Fitting a nanobody to a bacterial four-helix bundle protein

The site on this bacterial four-helix bundle protein posed a problem of mixed chemistry. Its largely helical surface placed nonpolar side chains among lysines and acidic residues. Covering a nonpolar patch releases water favorably, whereas burying a charge is costly unless a polar partner replaces the lost water, so a binder had to manage both.

The target sequence: MNNDQKSKKFDLEERTLNFAKKIIDLVKILPKNSVNFEHISQIVRSSGSMGANYREANDALGKKDFYMRIKICRKESKETKFWLELILHNNTGLANQIEPLISEASEFIKIFSAILNKVV

The starting nanobody (VHH): QVQLQESGGGLVQPGGSLRLSCAASGSVSSIVGMGWYRQAPGKQREQVATILDDGSTFYADSVKGRFTISRDNAKNTVYLQMNSLKPEDTAVYYCNAQVLTPKMSIENSWGQGTQVTVSS

The two are predicted to dock like this:
Amino acid sequence: MNNDQKSKKFDLEERTLNFAKKIIDLVKILPKNSVNFEHISQIVRSSGSMGANYREANDALGKKDFYMRIKICRKESKETKFWLELILHNNTGLANQIEPLISEASEFIKIFSAILNKVV
Amino acid sequence: QVQLQESGGGLVQPGGSLRLSCAASGSVSSIVGMGWYRQAPGKQREQVATILDDGSTFYADSVKGRFTISRDNAKNTVYLQMNSLKPEDTAVYYCNAQVLTPKMSIENSWGQGTQVTVSS
């Protein structure tokens, strides 16, 4: 593939996938304790669900289905941010690894909100 | 369809400044967000800065405090003010717009790129 074809693949589907991969990388370095284990379960689900629902939105059956799927994406991005904030609170020594993920989750929330505003 | 016209690249010494411009035309009311990406030789294209329809801005960590993205809505133009330039900022800079299509999908529109070279 040439650079133009590769840059056409650089989109929200790829970006949400890469974010979920970064969440997995964070999980691998978290200390193994009961609180972290609970938060790990939740954040892996929510970050994966965000990307999966975005892919479904791009194959939506119509405007209402698209809107619903993007609302789910926003819900999951908000939830992912919440878990990251809890993980940061309980693992302050990893702030340099966690804070960029919080920033990226915040950006996803804004992106999905902007999409929803255009659908109305 | 959205068309993007970039300008403002060039050769500059370390510590210098450049201002990139990107004028959008066509279906501009469908734009969700605009931004700048860059690609250095042998590297993948990476996000530099994004501005969303609501005015929210986001920056790559490597450019925070040095680069500022802004928008002139009357001209449908986005600017990237690049201060304190470093040799590591050398790249082709691409304007990007994320556009909500009538079929309820998100499309990327890209400019042709403008070269920024930072060397003594």

All structures and outcomes here were computed from models of the interface, and none was measured. Residues are numbered sequentially along each chain, without an antibody scheme.

The nanobody began with its three binding loops engaged: CDR1 near target Ala114, Ile115 and Lys118, CDR2 along target Glu107, Lys110 and Ile111, and CDR3 reaching target Phe66. Its framework rested against target Phe10. Each mutant carried swaps in the nanobody and was compared with the current lead, the best design up to that point.

1. M104L changed a CDR3 methionine that lay against target Lys63 and Phe66. The mutant was a far poorer predicted binder, and the starting design remained the current lead. No reliable binding arrangement emerged. The contacts did not explain why so conservative a swap cost so much in this sequence.

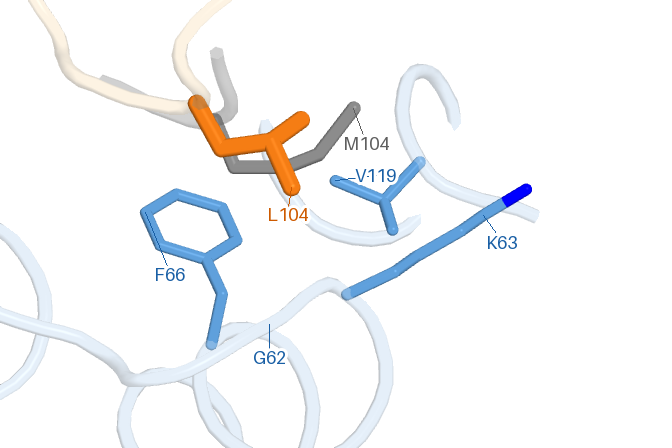
The M104L swap near target Lys63 and Phe66, with the old side chain in gray, the new one in orange and target residues in blue. Throughout, dashed lines are the polar contacts of just the one model drawn; a bond that most other predictions lack is treated as absent in the text.

2. S105R replaced a CDR3 serine that only grazed target Asn58 and Phe66. Predicted affinity was higher, and this mutant became the current lead. Arg105 formed a salt bridge with target Glu13 and rested against Asn58, probably because its long side chain spanned a gap that serine could not. Framework Gln44 and Arg45 also gained hydrogen bonds to target Lys9, while binder Leu100 lost contact with target Val119.

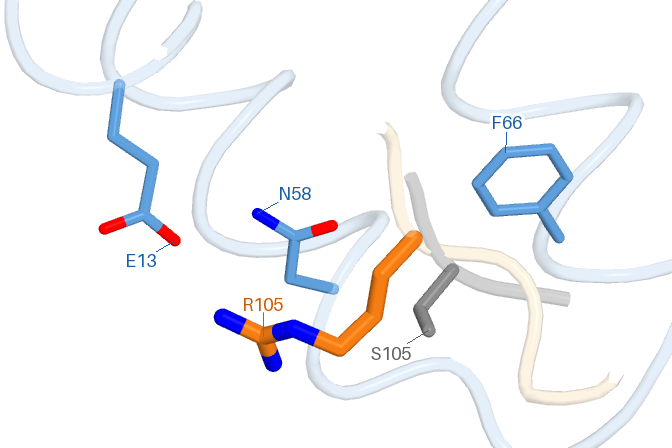
The S105R swap with target Glu13, Asn58 and Phe66.

3. D53Y put tyrosine in place of a CDR2 aspartate that made a salt bridge with target Lys118. The swap was predicted to be harmful and was dropped. Tyr53 lay against target Ala114, Asn117 and Lys118 and hydrogen-bonded to Asn117, but the framework lost contacts with target Lys9 and Phe10. Accommodating the bulky ring may have loosened another part of the interface.

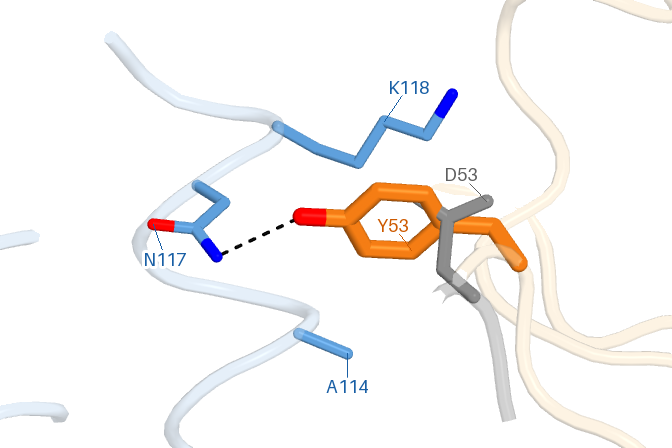
The D53Y swap beside target Ala114, Asn117 and Lys118.

4. N108I exchanged a CDR3 asparagine that hydrogen-bonded to target Asp11 and the backbone of Phe10. Predicted affinity was much lower. Ile108 still touched both residues, but the nanobody shifted and lost its framework hydrogen bonds to target Lys9. Isoleucine is similar in size to asparagine but has no polar group, so the missing hydrogen bonds were a likely cause.

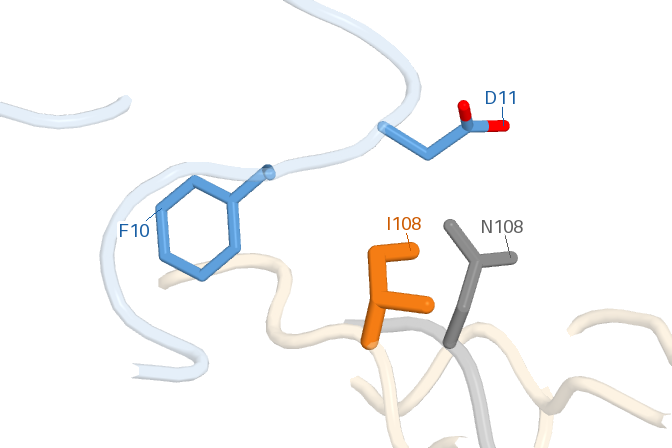
The N108I swap next to target Phe10 and Asp11.

5. R105T shortened the CDR3 arginine that paired with target Glu13 and leaned on Asn58. This gave a much poorer predicted binder, and Arg105 stayed. The mutant could not be placed on the target with confidence. Threonine presumably lacked the reach to replace arginine, as well as its charge.

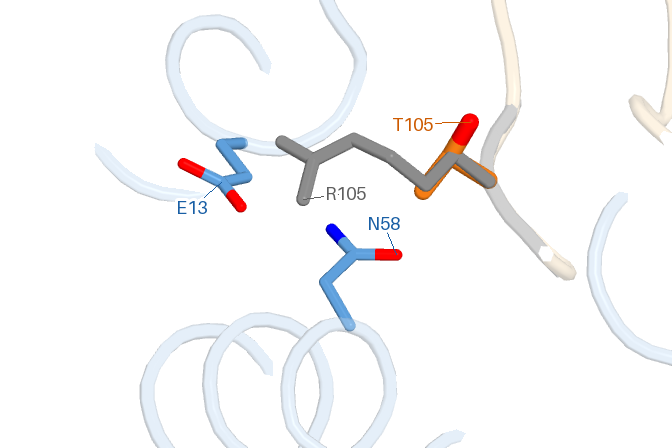
The R105T swap with target Glu13 and Asn58.

6. T50I+L52K+F58Y altered CDR2, where Thr50 hydrogen-bonded to target Glu107, Leu52 touched target Lys110 and Ile111, and Phe58 covered target Ser106, Glu107 and Lys110. The combination was predicted to be very harmful, and it yielded no dependable model of the complex. A new lysine beside target Lys110 could have been repelled, although the swaps were not tested separately.

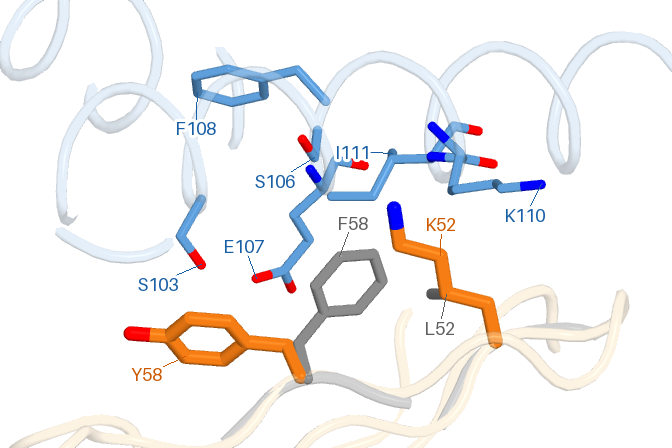
The F58Y and L52K swaps, laid onto the earlier design's pose, near target Glu107, Lys110 and Ile111.

7. S29A+L100S+R105N spanned CDR1 and CDR3. Ser29 had a backbone hydrogen bond to target Lys118, Leu100 sat against target Phe66 and Lys118, and Arg105 engaged target Glu13 and Asn58. Predicted affinity fell far below that of the current lead, and the mutant's position was uncertain. Removing a nonpolar side chain and the long arginine together plausibly left CDR3 with too little grip.

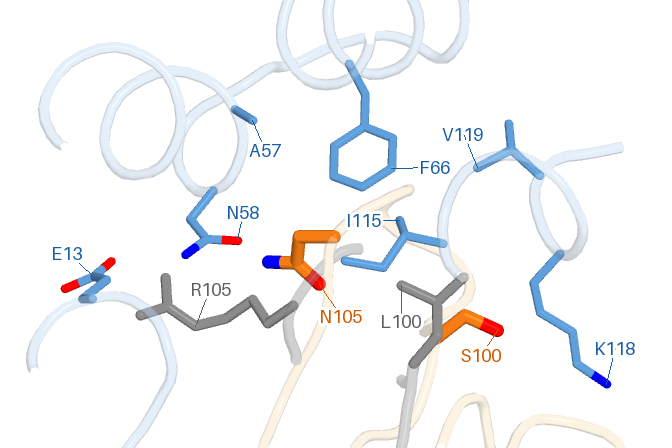
The L100S and R105N swaps among target Glu13, Asn58, Phe66 and Lys118.

8. M104L came up again, now alongside Arg105 and with Met104 touching only target Phe66. The swap was predicted to be helpful and joined S105R in the current lead. Leu104 contacted both target Lys63 and Phe66, and binder Arg105 gained a hydrogen bond to the backbone of target Asn58. Only the residue at 105 distinguished this mutant from the first, so the value of leucine depended on its neighbor. Arginine may have held the loop where leucine could fit.

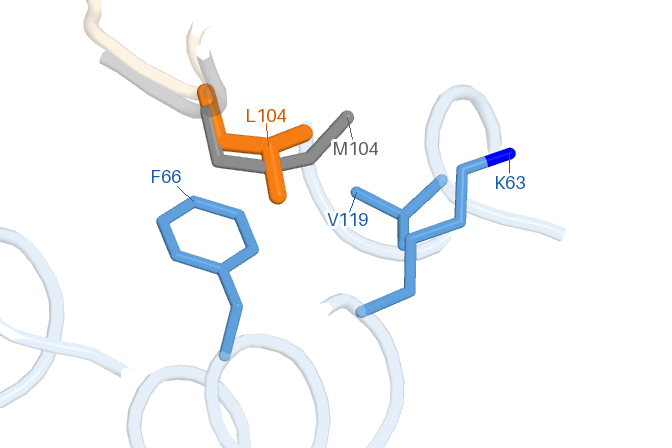
The M104L swap with target Lys63, Phe66 and Val119.

9. I31T+T50M+R105G changed every loop. Ile31 had brushed target Lys118, Thr50 had hydrogen-bonded to target Glu107, and Arg105 had held target Asn58. The result was a far poorer predicted binder. In a shifted complex, Thr31 made a backbone hydrogen bond to target Lys118 and Met50 met target Ile111, but Gly105 scarcely reached the target. Losing arginine was a likely contributor, given the outcome of R105T.

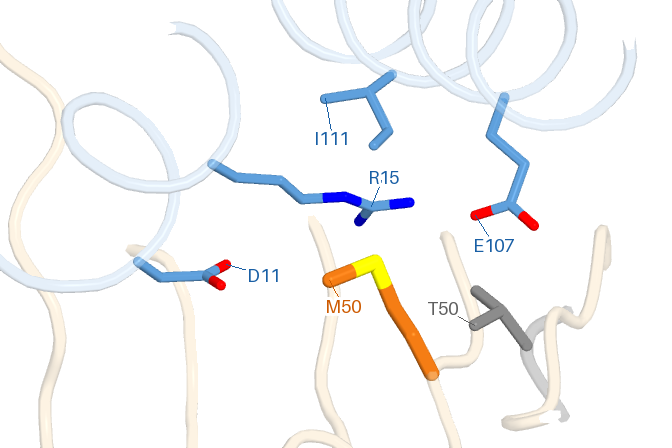
The T50M swap near target Asp11, Arg15, Glu107 and Ile111.

10. F58M replaced the CDR2 ring that lay over target Ser106, Glu107 and Lys110. The swap was predicted to be harmless but offered no clear gain, so the current lead stood. Met58 touched target Glu107 and Ile111, binder Leu52 reached target Ala114, and the backbone of binder Thr57 bonded to target Lys110. These gains apparently offset the loss of hydrogen bonds from binder Gln47 and Thr50 to target Glu107, and of binder Asp54's salt bridge with target Lys110.

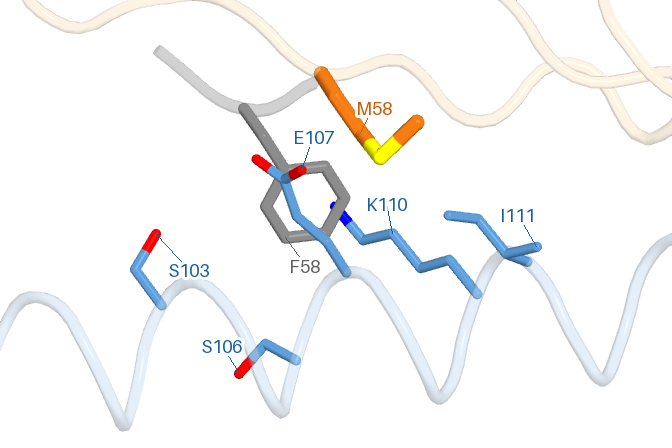
The F58M swap beside target Ser106, Glu107, Lys110 and Ile111.

11. L52Y+S56I+L104I involved Leu52, which touched target Lys110 and Ile111, Ser56, which also met target Lys110, and Leu104, which rested on target Lys63 and Phe66. Predicted affinity was far lower, with no trustworthy placement of the nanobody. The larger CDR2 side chains may have crowded target Lys110, though altered branching at binder position 104 could also have mattered.

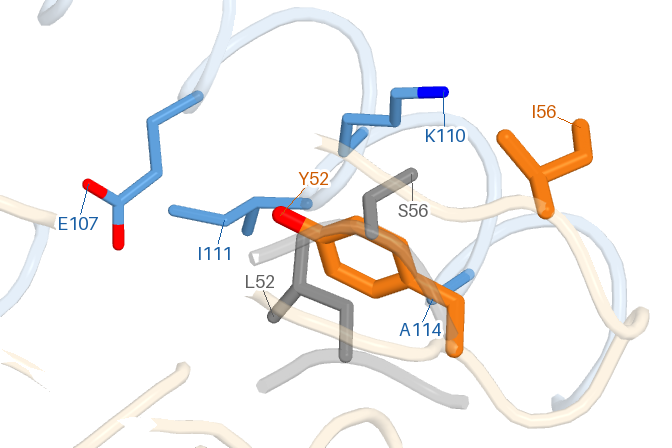
The L52Y and S56I swaps near target Lys110, Ile111 and Ala114.

12. L52E+D53E+D54Y rewrote a stretch of CDR2. Leu52 had lain against target Lys110 and Ile111, while Asp53 and Asp54 had formed salt bridges with target Lys118 and Lys110, respectively. Together the swaps were predicted to be severely harmful, and no convincing complex was found. One possible cost was putting a carboxylate against nonpolar target Ile111.

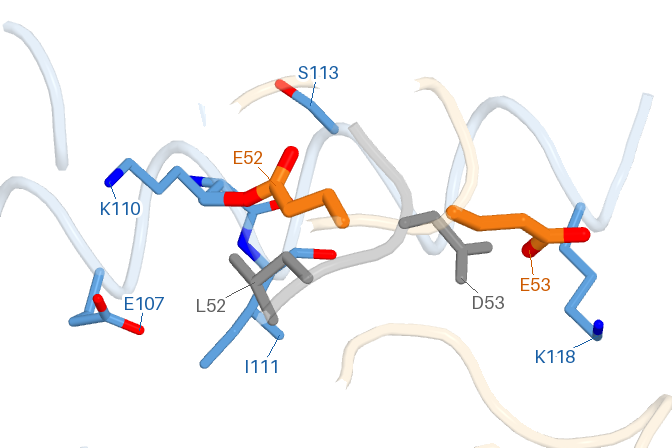
The L52E and D53E swaps with target Lys110, Ile111 and Lys118.

13. L100M substituted methionine for the CDR3 leucine touching target Phe66 and Lys118. The mutant was a poorer predicted binder and was set aside. Met100 contacted target Lys118 and Val119 but left Phe66, and binder Arg105 lost its hydrogen bond to target Asn58. Branched leucine seemed to fit against the aromatic ring better than a straight, flexible chain.

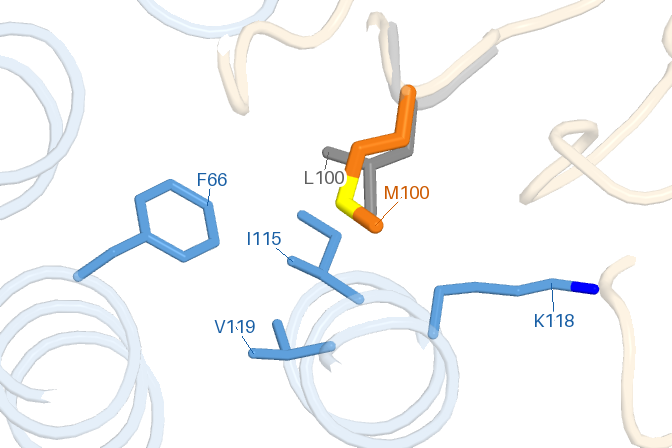
The L100M swap among target Phe66, Ile115, Lys118 and Val119.

14. L52I+D53E+L100D changed the leucine on target Lys110 and Ile111, the aspartate paired with target Lys118, and the leucine on target Phe66 and Lys118. Predicted affinity dropped sharply, and the model was too uncertain to show new contacts. A charge beside target Phe66 was the most drastic chemical change and a reasonable suspect, but its effect was not isolated.

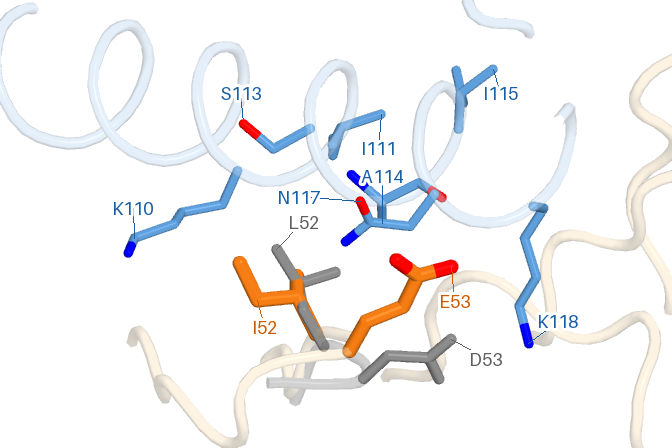
The L52I and D53E swaps, laid onto the earlier design's pose, near target Lys110, Ile111 and Lys118.

15. S29D+D53S+F58M replaced the serine whose backbone bonded to target Lys118, the aspartate paired with that lysine, and the ring over target Ser106, Glu107 and Lys110. This mutant was a better predicted binder, and all three swaps entered the current lead. Asp29 kept the backbone bond, Ser53 only skimmed target Ala114 and Lys118, and Met58 repeated the exchange of contacts seen in mutant 10. Since F58M alone had been neutral, the gain probably required at least one other swap. Negative charge at binder position 29 may have suited target Lys118, but no new salt bridge appeared there.

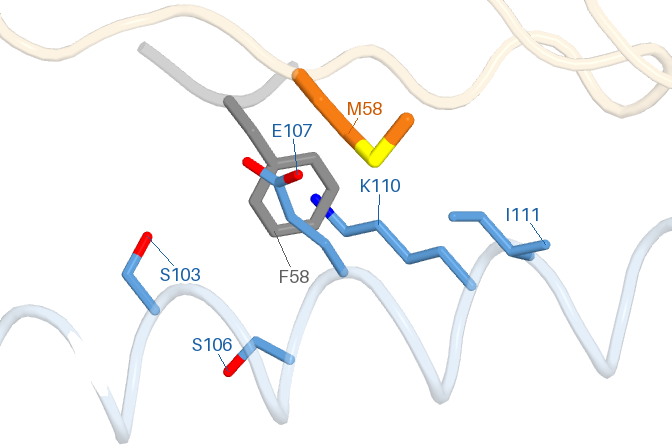
The F58M swap with target Glu107, Lys110 and Ile111.

16. V32I+R105Y+I106V altered Val32, which lay on target Ala114, Ile115 and Lys118, Arg105, which touched target Asn58, and Ile106, which met target Leu12 and Ile115. Predicted affinity was lower, so none was kept. Ile32 retained the same partners, and Tyr105 touched target Lys9 and Asn58. Val106 traded target Leu12 for Phe10, adding a hydrogen bond between their backbones. These contacts did not clearly explain the decline.

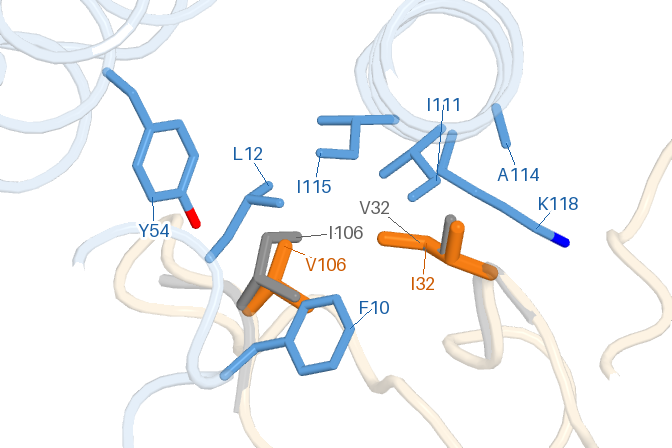
The V32I and I106V swaps near target Phe10, Leu12, Ala114 and Ile115.

17. I31P+L52I+L100P affected Ile31, whose backbone bonded to target Lys118, Leu52, which covered target Lys110, Ile111 and Ala114, and Leu100, which touched target Phe66, Lys118 and Val119. The set was predicted to be highly harmful, leaving the binding geometry unresolved. Proline restricts the backbone and lacks an amide hydrogen, so it may have distorted CDR1, CDR3 or both.

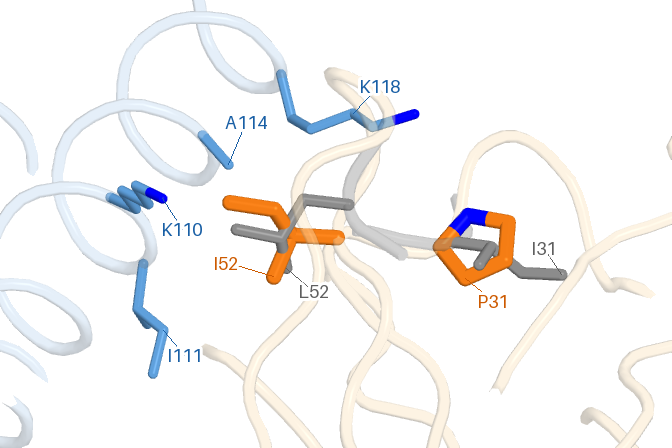
The L52I and I31P swaps with target Lys110, Ile111, Ala114 and Lys118.

18. S56W+T57Q+N108T changed Ser56, which lightly touched target Lys110, Thr57, whose backbone bonded to that lysine, and Asn108, which hydrogen-bonded to target Asp11. The mutant was a much poorer predicted binder, with no well-defined position on the target. Tryptophan's bulk or the loss of the asparagine amide could have been responsible.

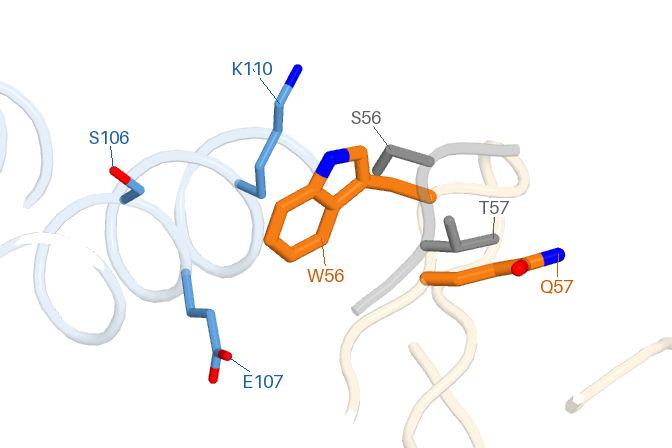
The S56W and T57Q swaps beside target Ser106, Glu107 and Lys110.

The best design overall was mutant 15, which carried S29D+D53S+F58M+M104L+S105R and was a far better predicted binder than the starting nanobody.

Its sequence: QVQLQESGGGLVQPGGSLRLSCAASGSVDSIVGMGWYRQAPGKQREQVATILSDGSTMYADSVKGRFTISRDNAKNTVYLQMNSLKPEDTAVYYCNAQVLTPKLRIENSWGQGTQVTVSS

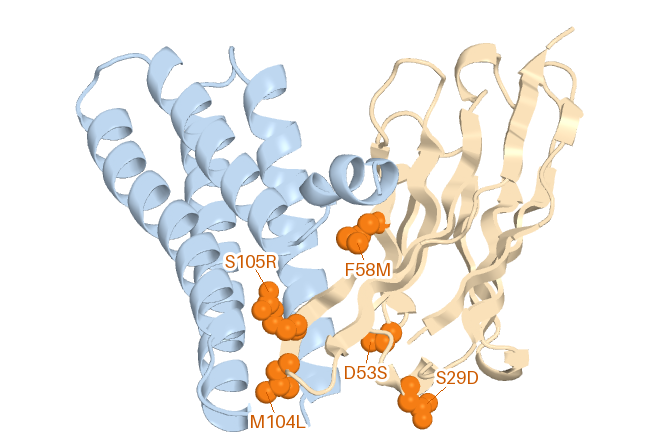
The whole final complex, with the target in pale blue, the binder in pale orange and side chains that differ from the start as orange spheres.

In this confidently modelled complex, the predictions favored a nonpolar center of moderately sized side chains. Binder Val32, Leu52 and Ile106 covered target Ile111, Ala114 and Ile115, while binder Leu100 and Leu104 met target Phe66. Leucine was preferred to methionine at 100, and at 104 only with arginine at 105. That arginine outperformed serine and threonine and still reached target Asn58, although its salt bridge did not persist. Binder position 58 accepted phenylalanine or methionine.

Around this center, the predictions favored polar partners: binder Asn108 for target Asp11, the backbone at binder positions 29 and 31 for target Lys118, and the backbone of binder Thr57 for target Lys110. The framework contributed too, with Gln44 and Arg45 bonding to target Lys9, and Tyr37 and Trp110 lying against target Phe10.

The clearest things to avoid were a bulky ring at binder position 53, a short side chain at 105 and a nonpolar one at 108. Prolines in the loops, charges at 52 or 100, and larger residues at 56 also accompanied much lower predicted affinity, but only in combinations, so those warnings were less certain.